Designing a minibinder against NinB

This site on the NinB protein from Bacteroidota poses a problem of mixed chemistry. Its largely helical surface sets aromatic rings and aliphatic side chains beside glutamates, lysines and exposed backbone. A binder has to cover the nonpolar parts while giving new partners to any polar groups it takes away from water.

Target sequence: MVYNPKKEVDVLRAIEKLKHFIAKGQSFELKRMATSKSPNQNKYFHLIVGWFAWEYGEDFQYVKQEMIKKLICPEVFRTERVNEKTGEIRDAWRSFANISKDETTYVIDKFRDYSAKHAGIYLPEPKDLVALQEIEIQLKNNEKYL

Starting binder, 82 residues: MVDLDWRNMDPEEFVVVFHRLMRENRTRQRAIRARLFEIALRNGLDTDDPEFQAAMRELRAAREERAELKEILAGFVEAEMQ

Predicted structure:
Amino acid sequence: MVYNPKKEVDVLRAIEKLKHFIAKGQSFELKRMATSKSPNQNKYFHLIVGWFAWEYGEDFQYVKQEMIKKLICPEVFRTERVNEKTGEIRDAWRSFANISKDETTYVIDKFRDYSAKHAGIYLPEPKDLVALQEIEIQLKNNEKYL
Amino acid sequence: MVDLDWRNMDPEEFVVVFHRLMRENRTRQRAIRARLFEIALRNGLDTDDPEFQAAMRELRAAREERAELKEILAGFVEAEMQ
Repeated sequence: MVYNPKKEVDVLRAIEKLKHFIAKGQSFELKRMATSKSPNQNKYFHLIVGWFAWEYGEDFQYVKQEMIKKLICPEVFRTERVNEKTGEIRDAWRSFANISKDETTYVIDKFRDYSAKHAGIYLPEPKDLVALQEIEIQLKNNEKYL
Repeated sequence: MVDLDWRNMDPEEFVVVFHRLMRENRTRQRAIRARLFEIALRNGLDTDDPEFQAAMRELRAAREERAELKEILAGFVEAEMQ
């Protein structure tokens, strides 16, 4: 559950949830929500990656980790990691959880353009809710036959 | 046995050829799997059926080619990072 502190109802719900955990003696962790990307943006991204993976014939993680990070958008994900014992520098790859909302928008736009140009796979815009719903239904149906 | 010499190709040319080969491989694998399904409908899942065994060998070869293409891409990405 995400609570927006600018909405009084959410503040009240957060307080009631905290009171509930305390009353039951349950351990809990308070975390500030990461602002790197919105929940709708994450859902949209997950959906178009899944559709691309289905159409391209690869698993979801290969498309995310090998194609998007390393082939399509290395300028966003490439970083350096230093071995503190030897001083050696090696290439590393940022997590999707660690990129900002603006970086995620850039990745989505480039992935969609790349998919159309090089893979021949159309990935719907975030606002095309009918096409996105159709893709979600098809992916769920095909999951049963995997 | 994929014959794709990425080290001597223009990177833009490699990307075009690589994705074409990946699409062709996907199409080939789908066709083989459709054939396996038809054989299964005719003969039950008789794994000793010669037609079934031939199609399974073709599928394995196609999967090995795809794995080789993916290794080629990994090498290309590593070289582009230099």

All structures and effects on binding described here come from computation, not experiment. In the starting model, binder helix 1 lies against target Y56, Y114 and H118, while helix 2 runs from target E58 past L71 to W93. Each mutant is made from the best design so far, the incumbent, and compared with it. Swaps always name binder residues, and they carry forward only when the mutant ranks better.

L73A, in helix 2, ranks far worse than the starting design. The leucine rests against target L71, whereas the alanine mutant has no reliably modelled bound position. A methyl group probably cannot reach far enough to cover this nonpolar spot.

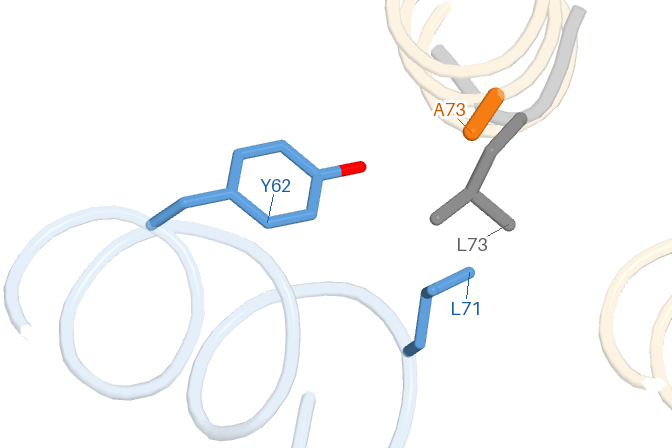
L73A near target Y62 and L71, with the old side chain gray, the new one orange and target residues blue. Throughout, dashed lines are the polar contacts of just the one model drawn; the description keeps to bonds found in a majority of the models.

R66H, also in helix 2, is expected to hurt greatly. Arginine forms a salt bridge with target E58 and hydrogen bonds to the backbone of target Y56 and G57. With histidine the docking is uncertain, plausibly because this shorter, mostly neutral side chain lacks arginine's reach and charge.

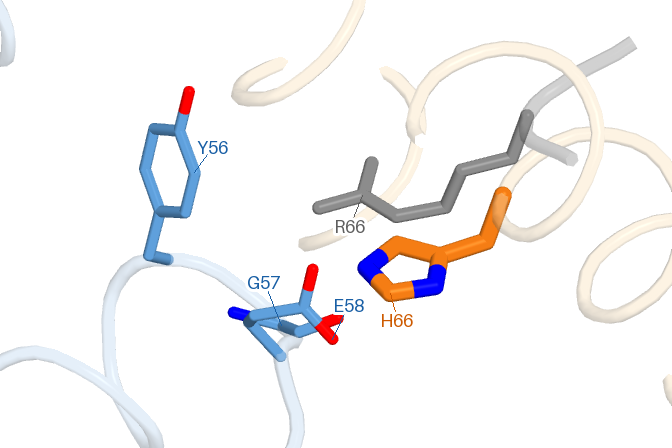
R66H beside target Y56, G57 and E58.

E80Q, near the end of helix 2, ranks better. The glutamate has no consistent partner, and glutamine only grazes target R78, while binder R66 loses its hydrogen bond to the target G57 backbone. These contacts do not explain the gain. The mutant becomes the incumbent, carrying Q80 forward.

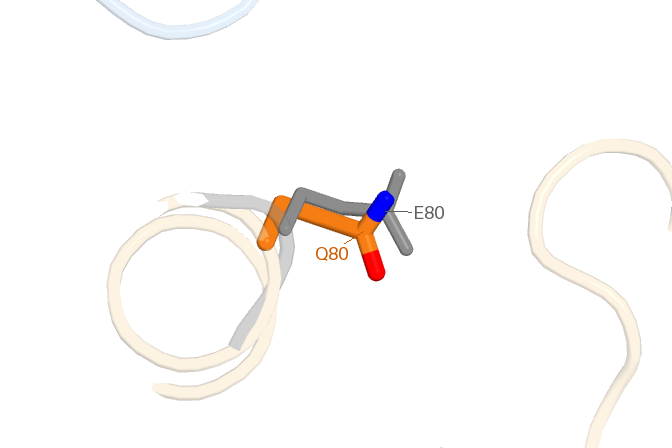
E80Q, with no target residue near enough to be drawn.

In helix 1, V15R is expected to hurt. Valine sits against target H118. Arginine keeps that contact, leans on target Y114, and hydrogen bonds to Y114 and the target L71 backbone, while binder E12 picks up target K117 and H118. The added contacts leave the decline unexplained, though drawing a charged group out of water may cost more than they return.

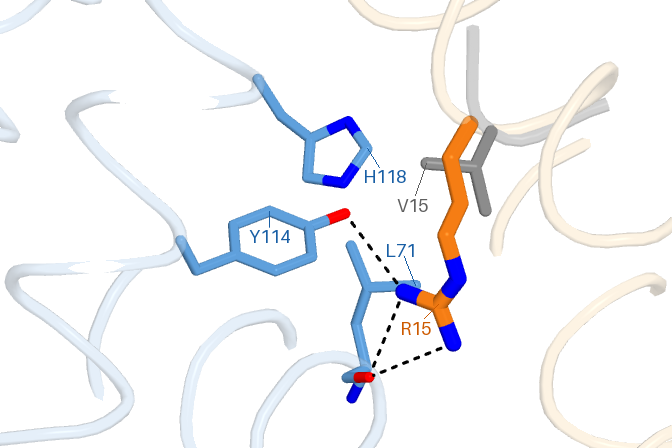
V15R among target L71, Y114 and H118.

One turn along helix 1, H19G ranks far worse. Histidine nestles among target Y56, Y114 and H118 and hydrogen bonds to the tyrosines. Glycine has no side chain for either packing or polar pairing, which may be why no dependable complex emerges.

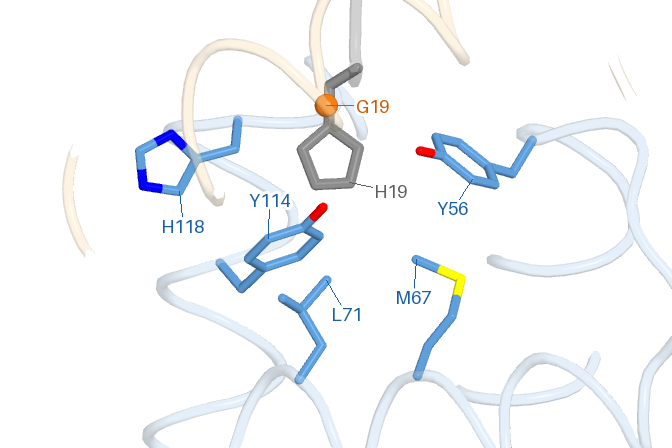
H19G with target Y56, M67, L71, Y114 and H118.

The helix 2 swap K70Y is expected to hurt badly. The binder's lysine lies along target Y62 and E58 and pairs its charge with the glutamate. The tyrosine mutant cannot be placed with confidence, suggesting that a bulky neutral ring is a poor substitute for a flexible cation here.

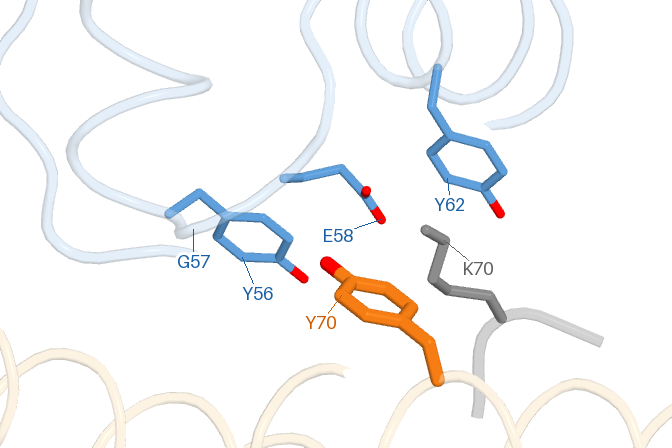
K70Y near target Y56, G57, E58 and Y62.

R66E ranks much worse than the incumbent. Arginine supplies a salt bridge to target E58 and a hydrogen bond to the target Y56 backbone, and with glutamate the binding geometry is unresolved. A carboxylate cannot donate to a backbone carbonyl and would probably repel E58.

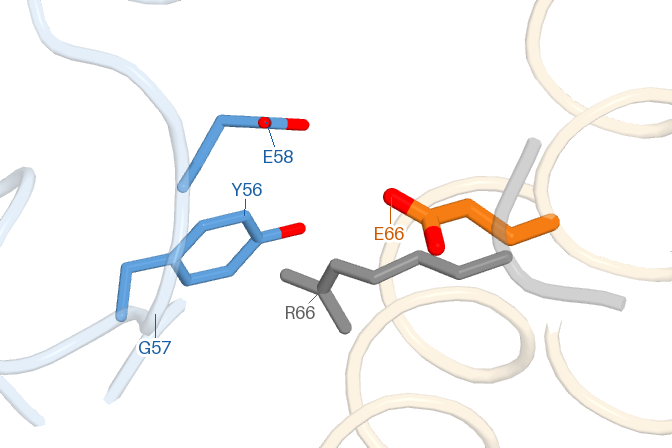
R66E beside target Y56, G57 and E58.

H19L also ranks far worse. Leucine offers nonpolar bulk but cannot reproduce histidine's hydrogen bonds to target Y56 and Y114, and the model settles on no trustworthy arrangement. Filling this space with hydrocarbon appears insufficient.

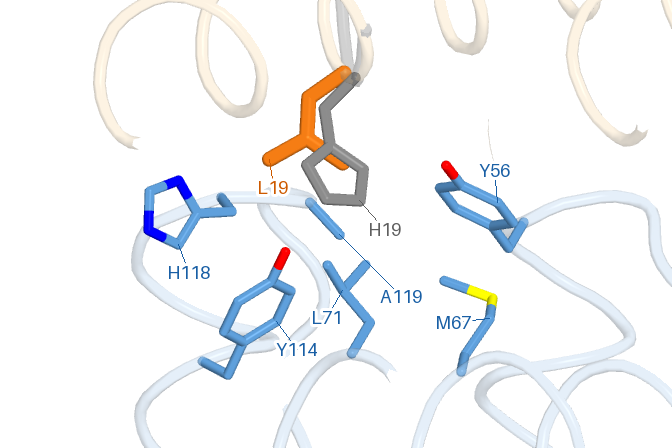
H19L laid onto the incumbent's pose, with target residues including Y56, Y114 and H118.

M22H, in helix 1, is expected to hurt severely. Methionine touches target Y56 and E58, and histidine does the same while adding a hydrogen bond to E58. Its neighbours shift, however. Binder H19 loses touch with target H118, binder R23 moves its backbone hydrogen bond from target H118 to A119, and binder R66 moves its own from target Y56 to G57. A rigid polar ring may fit less comfortably than a pliable methionine.

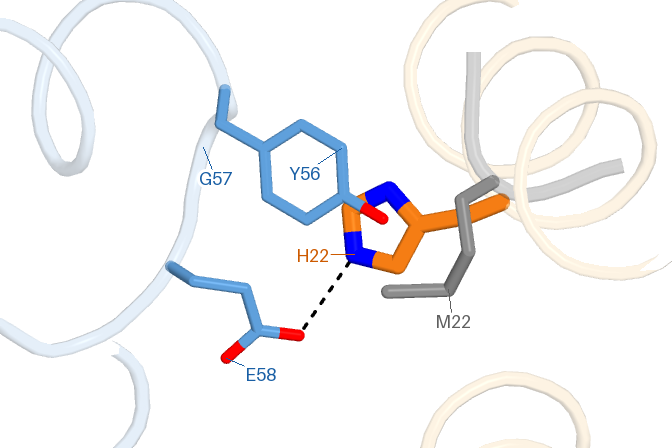
M22H with target Y56, G57 and E58.

With L73Y the design ranks far worse. Leucine's contact with target L71 gives way to a complex too uncertain to interpret. Since alanine also fares poorly, this position seems to need a nonpolar side chain of about leucine's size and shape.

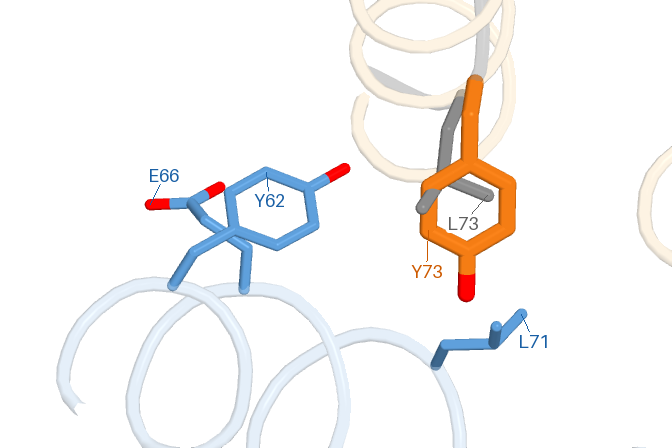
L73Y laid onto the incumbent's pose, near target Y62, E66 and L71.

P11Y, early in helix 1, is expected to help. Proline makes no lasting contact, whereas tyrosine lies against target L71 and hydrogen bonds to its backbone. Binder V77 also gains contact with target W93, although binder R23 loses its bond to the target H118 backbone. Tyrosine probably suits this spot because its ring can cover hydrocarbon while its hydroxyl pairs with backbone. Y11 joins Q80 in the new incumbent.

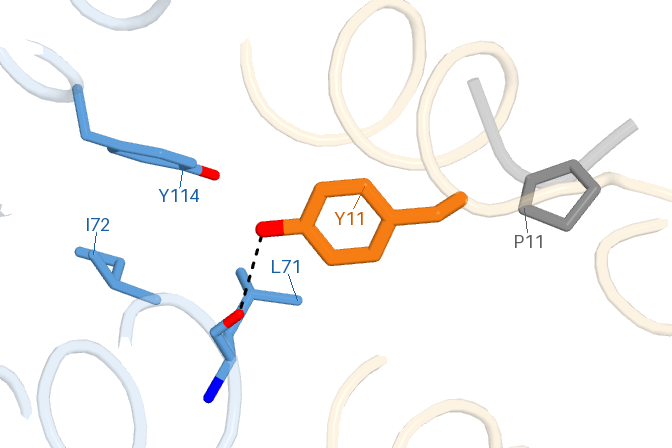
P11Y beside target L71, I72 and Y114.

M22I ranks far worse than this incumbent. Methionine spans target Y56 and E58, but isoleucine reaches only Y56, and binder R66 again trades the backbone of target Y56 for that of G57. Together with M22H, this suggests that methionine's long, unbranched shape matters beyond its nonpolar character.

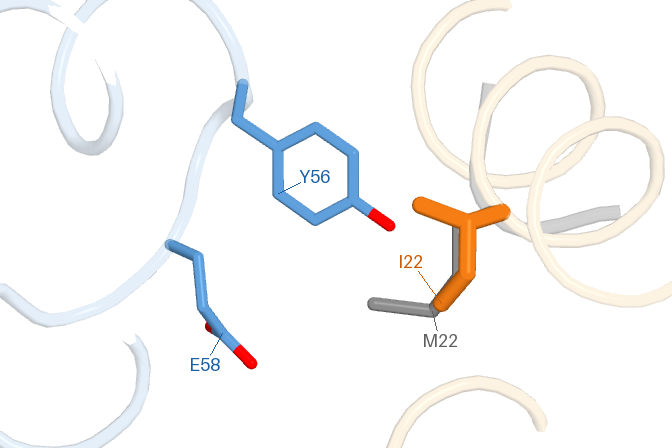
M22I next to target Y56 and E58.

H19Q is expected to hurt a great deal. Like histidine, glutamine hydrogen bonds to target Y56 and Y114 and fits against them and target H118. Elsewhere, binder F14 gains contact with target L71, and binder M22 loses touch with target E58. So similar a set of contacts does not account for the large drop. The shape and rigidity of histidine's ring may be what is missing.

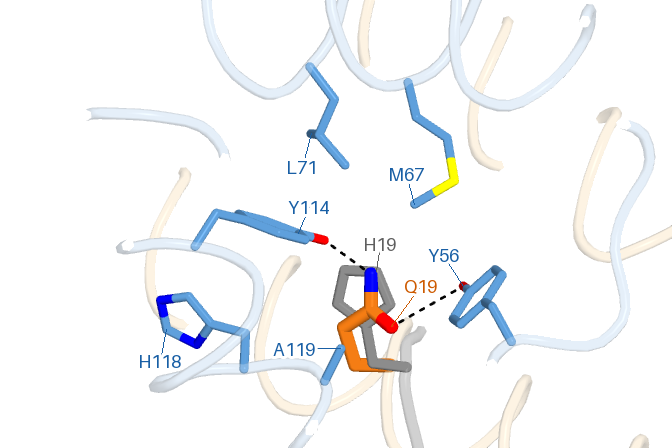
H19Q among target residues including Y56, Y114 and H118.

H19M likewise ranks far worse. Methionine is flexible but a poor partner for the target tyrosine hydroxyls that histidine engages, and its mutant has no well-defined bound orientation. Taken together, the swaps at this position point to a need for a flat ring and hydrogen bonding in the same side chain.

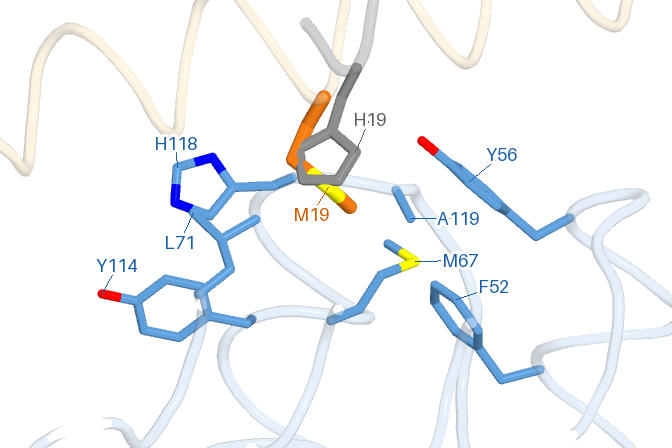
H19M with target residues including F52, Y56, Y114 and H118.

Y11R and H19G, made together in helix 1, rank far worse. Arginine keeps tyrosine's hydrogen bond to the target L71 backbone but not its packing there. It adds a bond to the target I72 backbone, contact with target P74 and a salt bridge to target E75. Glycine only brushes the target rings that histidine holds, while binder F14, V16 and F18 gain contacts. H19G alone ranks far worse in an earlier background, so it is the likelier cause, and the separate effect of Y11R remains unknown.

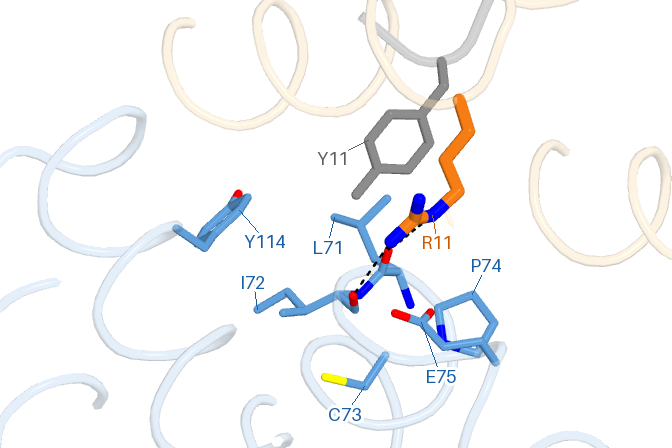
Y11R near target L71, I72, P74 and E75.

R66A is expected to hurt heavily. Arginine's salt bridge to target E58 and its bond to the target Y56 backbone disappear, and alanine finds no stable contact in their place. Histidine, glutamate and alanine all lack a long, positively charged side chain, which is probably what this position requires.

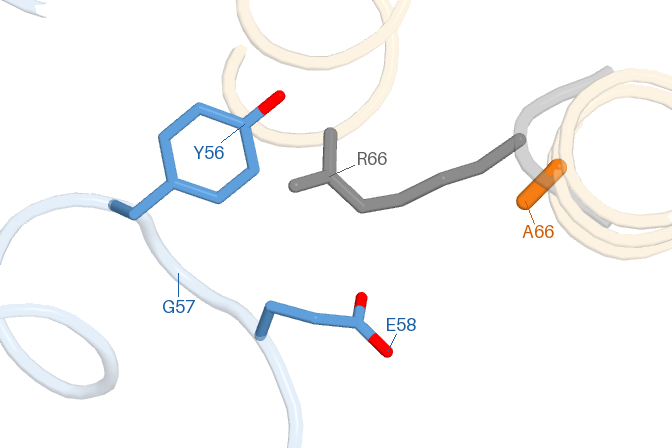
R66A beside target Y56, G57 and E58.

The mutant combining L4M, in a loop, with R26E, in helix 1, ranks better. Neither leucine nor methionine at position 4 engages the target consistently. Arginine at 26 hydrogen bonds to the backbone of target W54, E55 and Y56 and lies against target Y56 and G57, while glutamate keeps only the G57 contact. Nearby, binder R23 gains a bond to the target A119 backbone, binder R66 switches from the backbone of target Y56 to G57, and binder M22 loses contact with target E58. The contacts offer no clear reason for the gain, and neither swap can be credited alone. Both pass into the new incumbent.

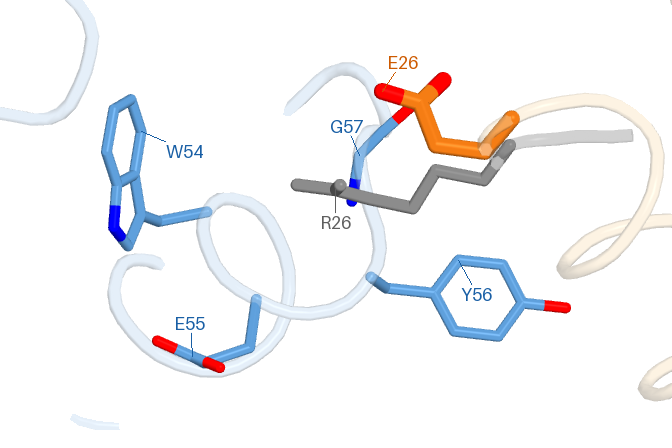
R26E with target W54, E55, Y56 and G57.

Y11G is expected to hurt. Glycine gives up tyrosine's packing and backbone hydrogen bond at target L71, and binder F76 loses its contact with that leucine too. Binder H19 regains target H118 and binder R66 regains the target Y56 backbone, apparently without making up the difference. This suggests that the benefit of P11Y comes from the tyrosine itself, beyond the removal of proline.

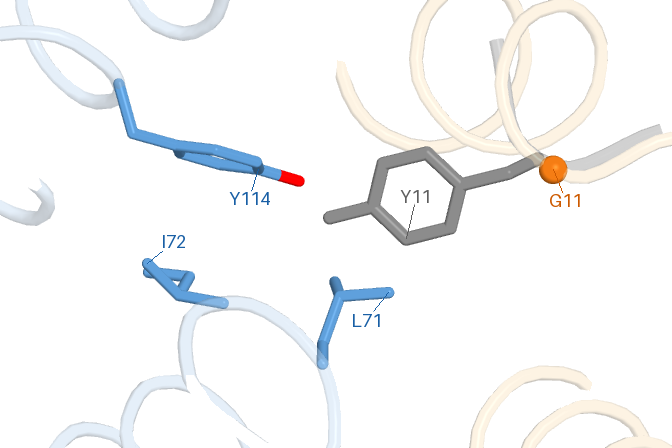
Y11G beside target L71, I72 and Y114.

The best design of the series carries L4M, P11Y, R26E and E80Q. It ranks far better than the start, and its interface is predicted with confidence.

Final sequence: MVDMDWRNMDYEEFVVVFHRLMRENETRQRAIRARLFEIALRNGLDTDDPEFQAAMRELRAAREERAELKEILAGFVEAQMQ

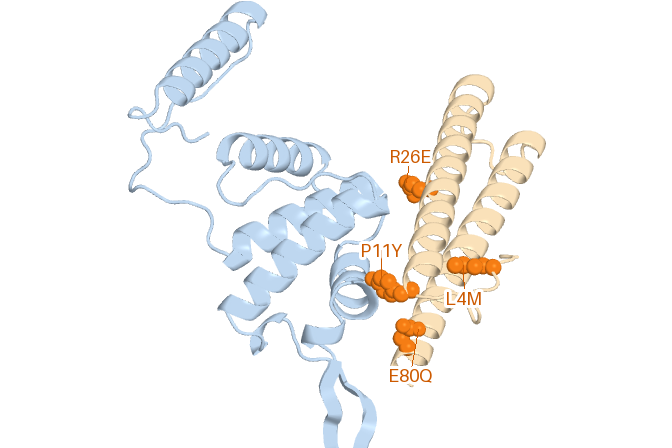
The whole final complex, with the target pale blue, the binder pale orange and side chains that differ from the start as orange spheres.

On binder helix 1, the predictions favor histidine at 19, hydrogen bonded to target Y56 and Y114, and a flexible methionine at 22 against target Y56. They also favor nonpolar cover for target L71, supplied by a tyrosine at 11 that bonds to its backbone as well, a compact valine at 15 and, from helix 2, a leucine at 73. Facing target E58, they call for long cations, arginine at 66 and lysine at 70. Binder F76, V77 and M81 extend the modelled packing from target L71 to W93, though no swap tests them. Glutamine at 80 and the pairing of methionine at 4 with glutamate at 26 are favored without a clear structural reason.

The predictions argue against replacing the histidine at 19, even with a side chain that makes similar hydrogen bonds, and against removing the positive charge at 66 or 70. They also disfavor a much smaller or larger residue at 73, a branched chain or polar ring at 22, arginine at 15 and glycine at 11. At this site, matching shape and charge appears to count for more than adding polar contacts.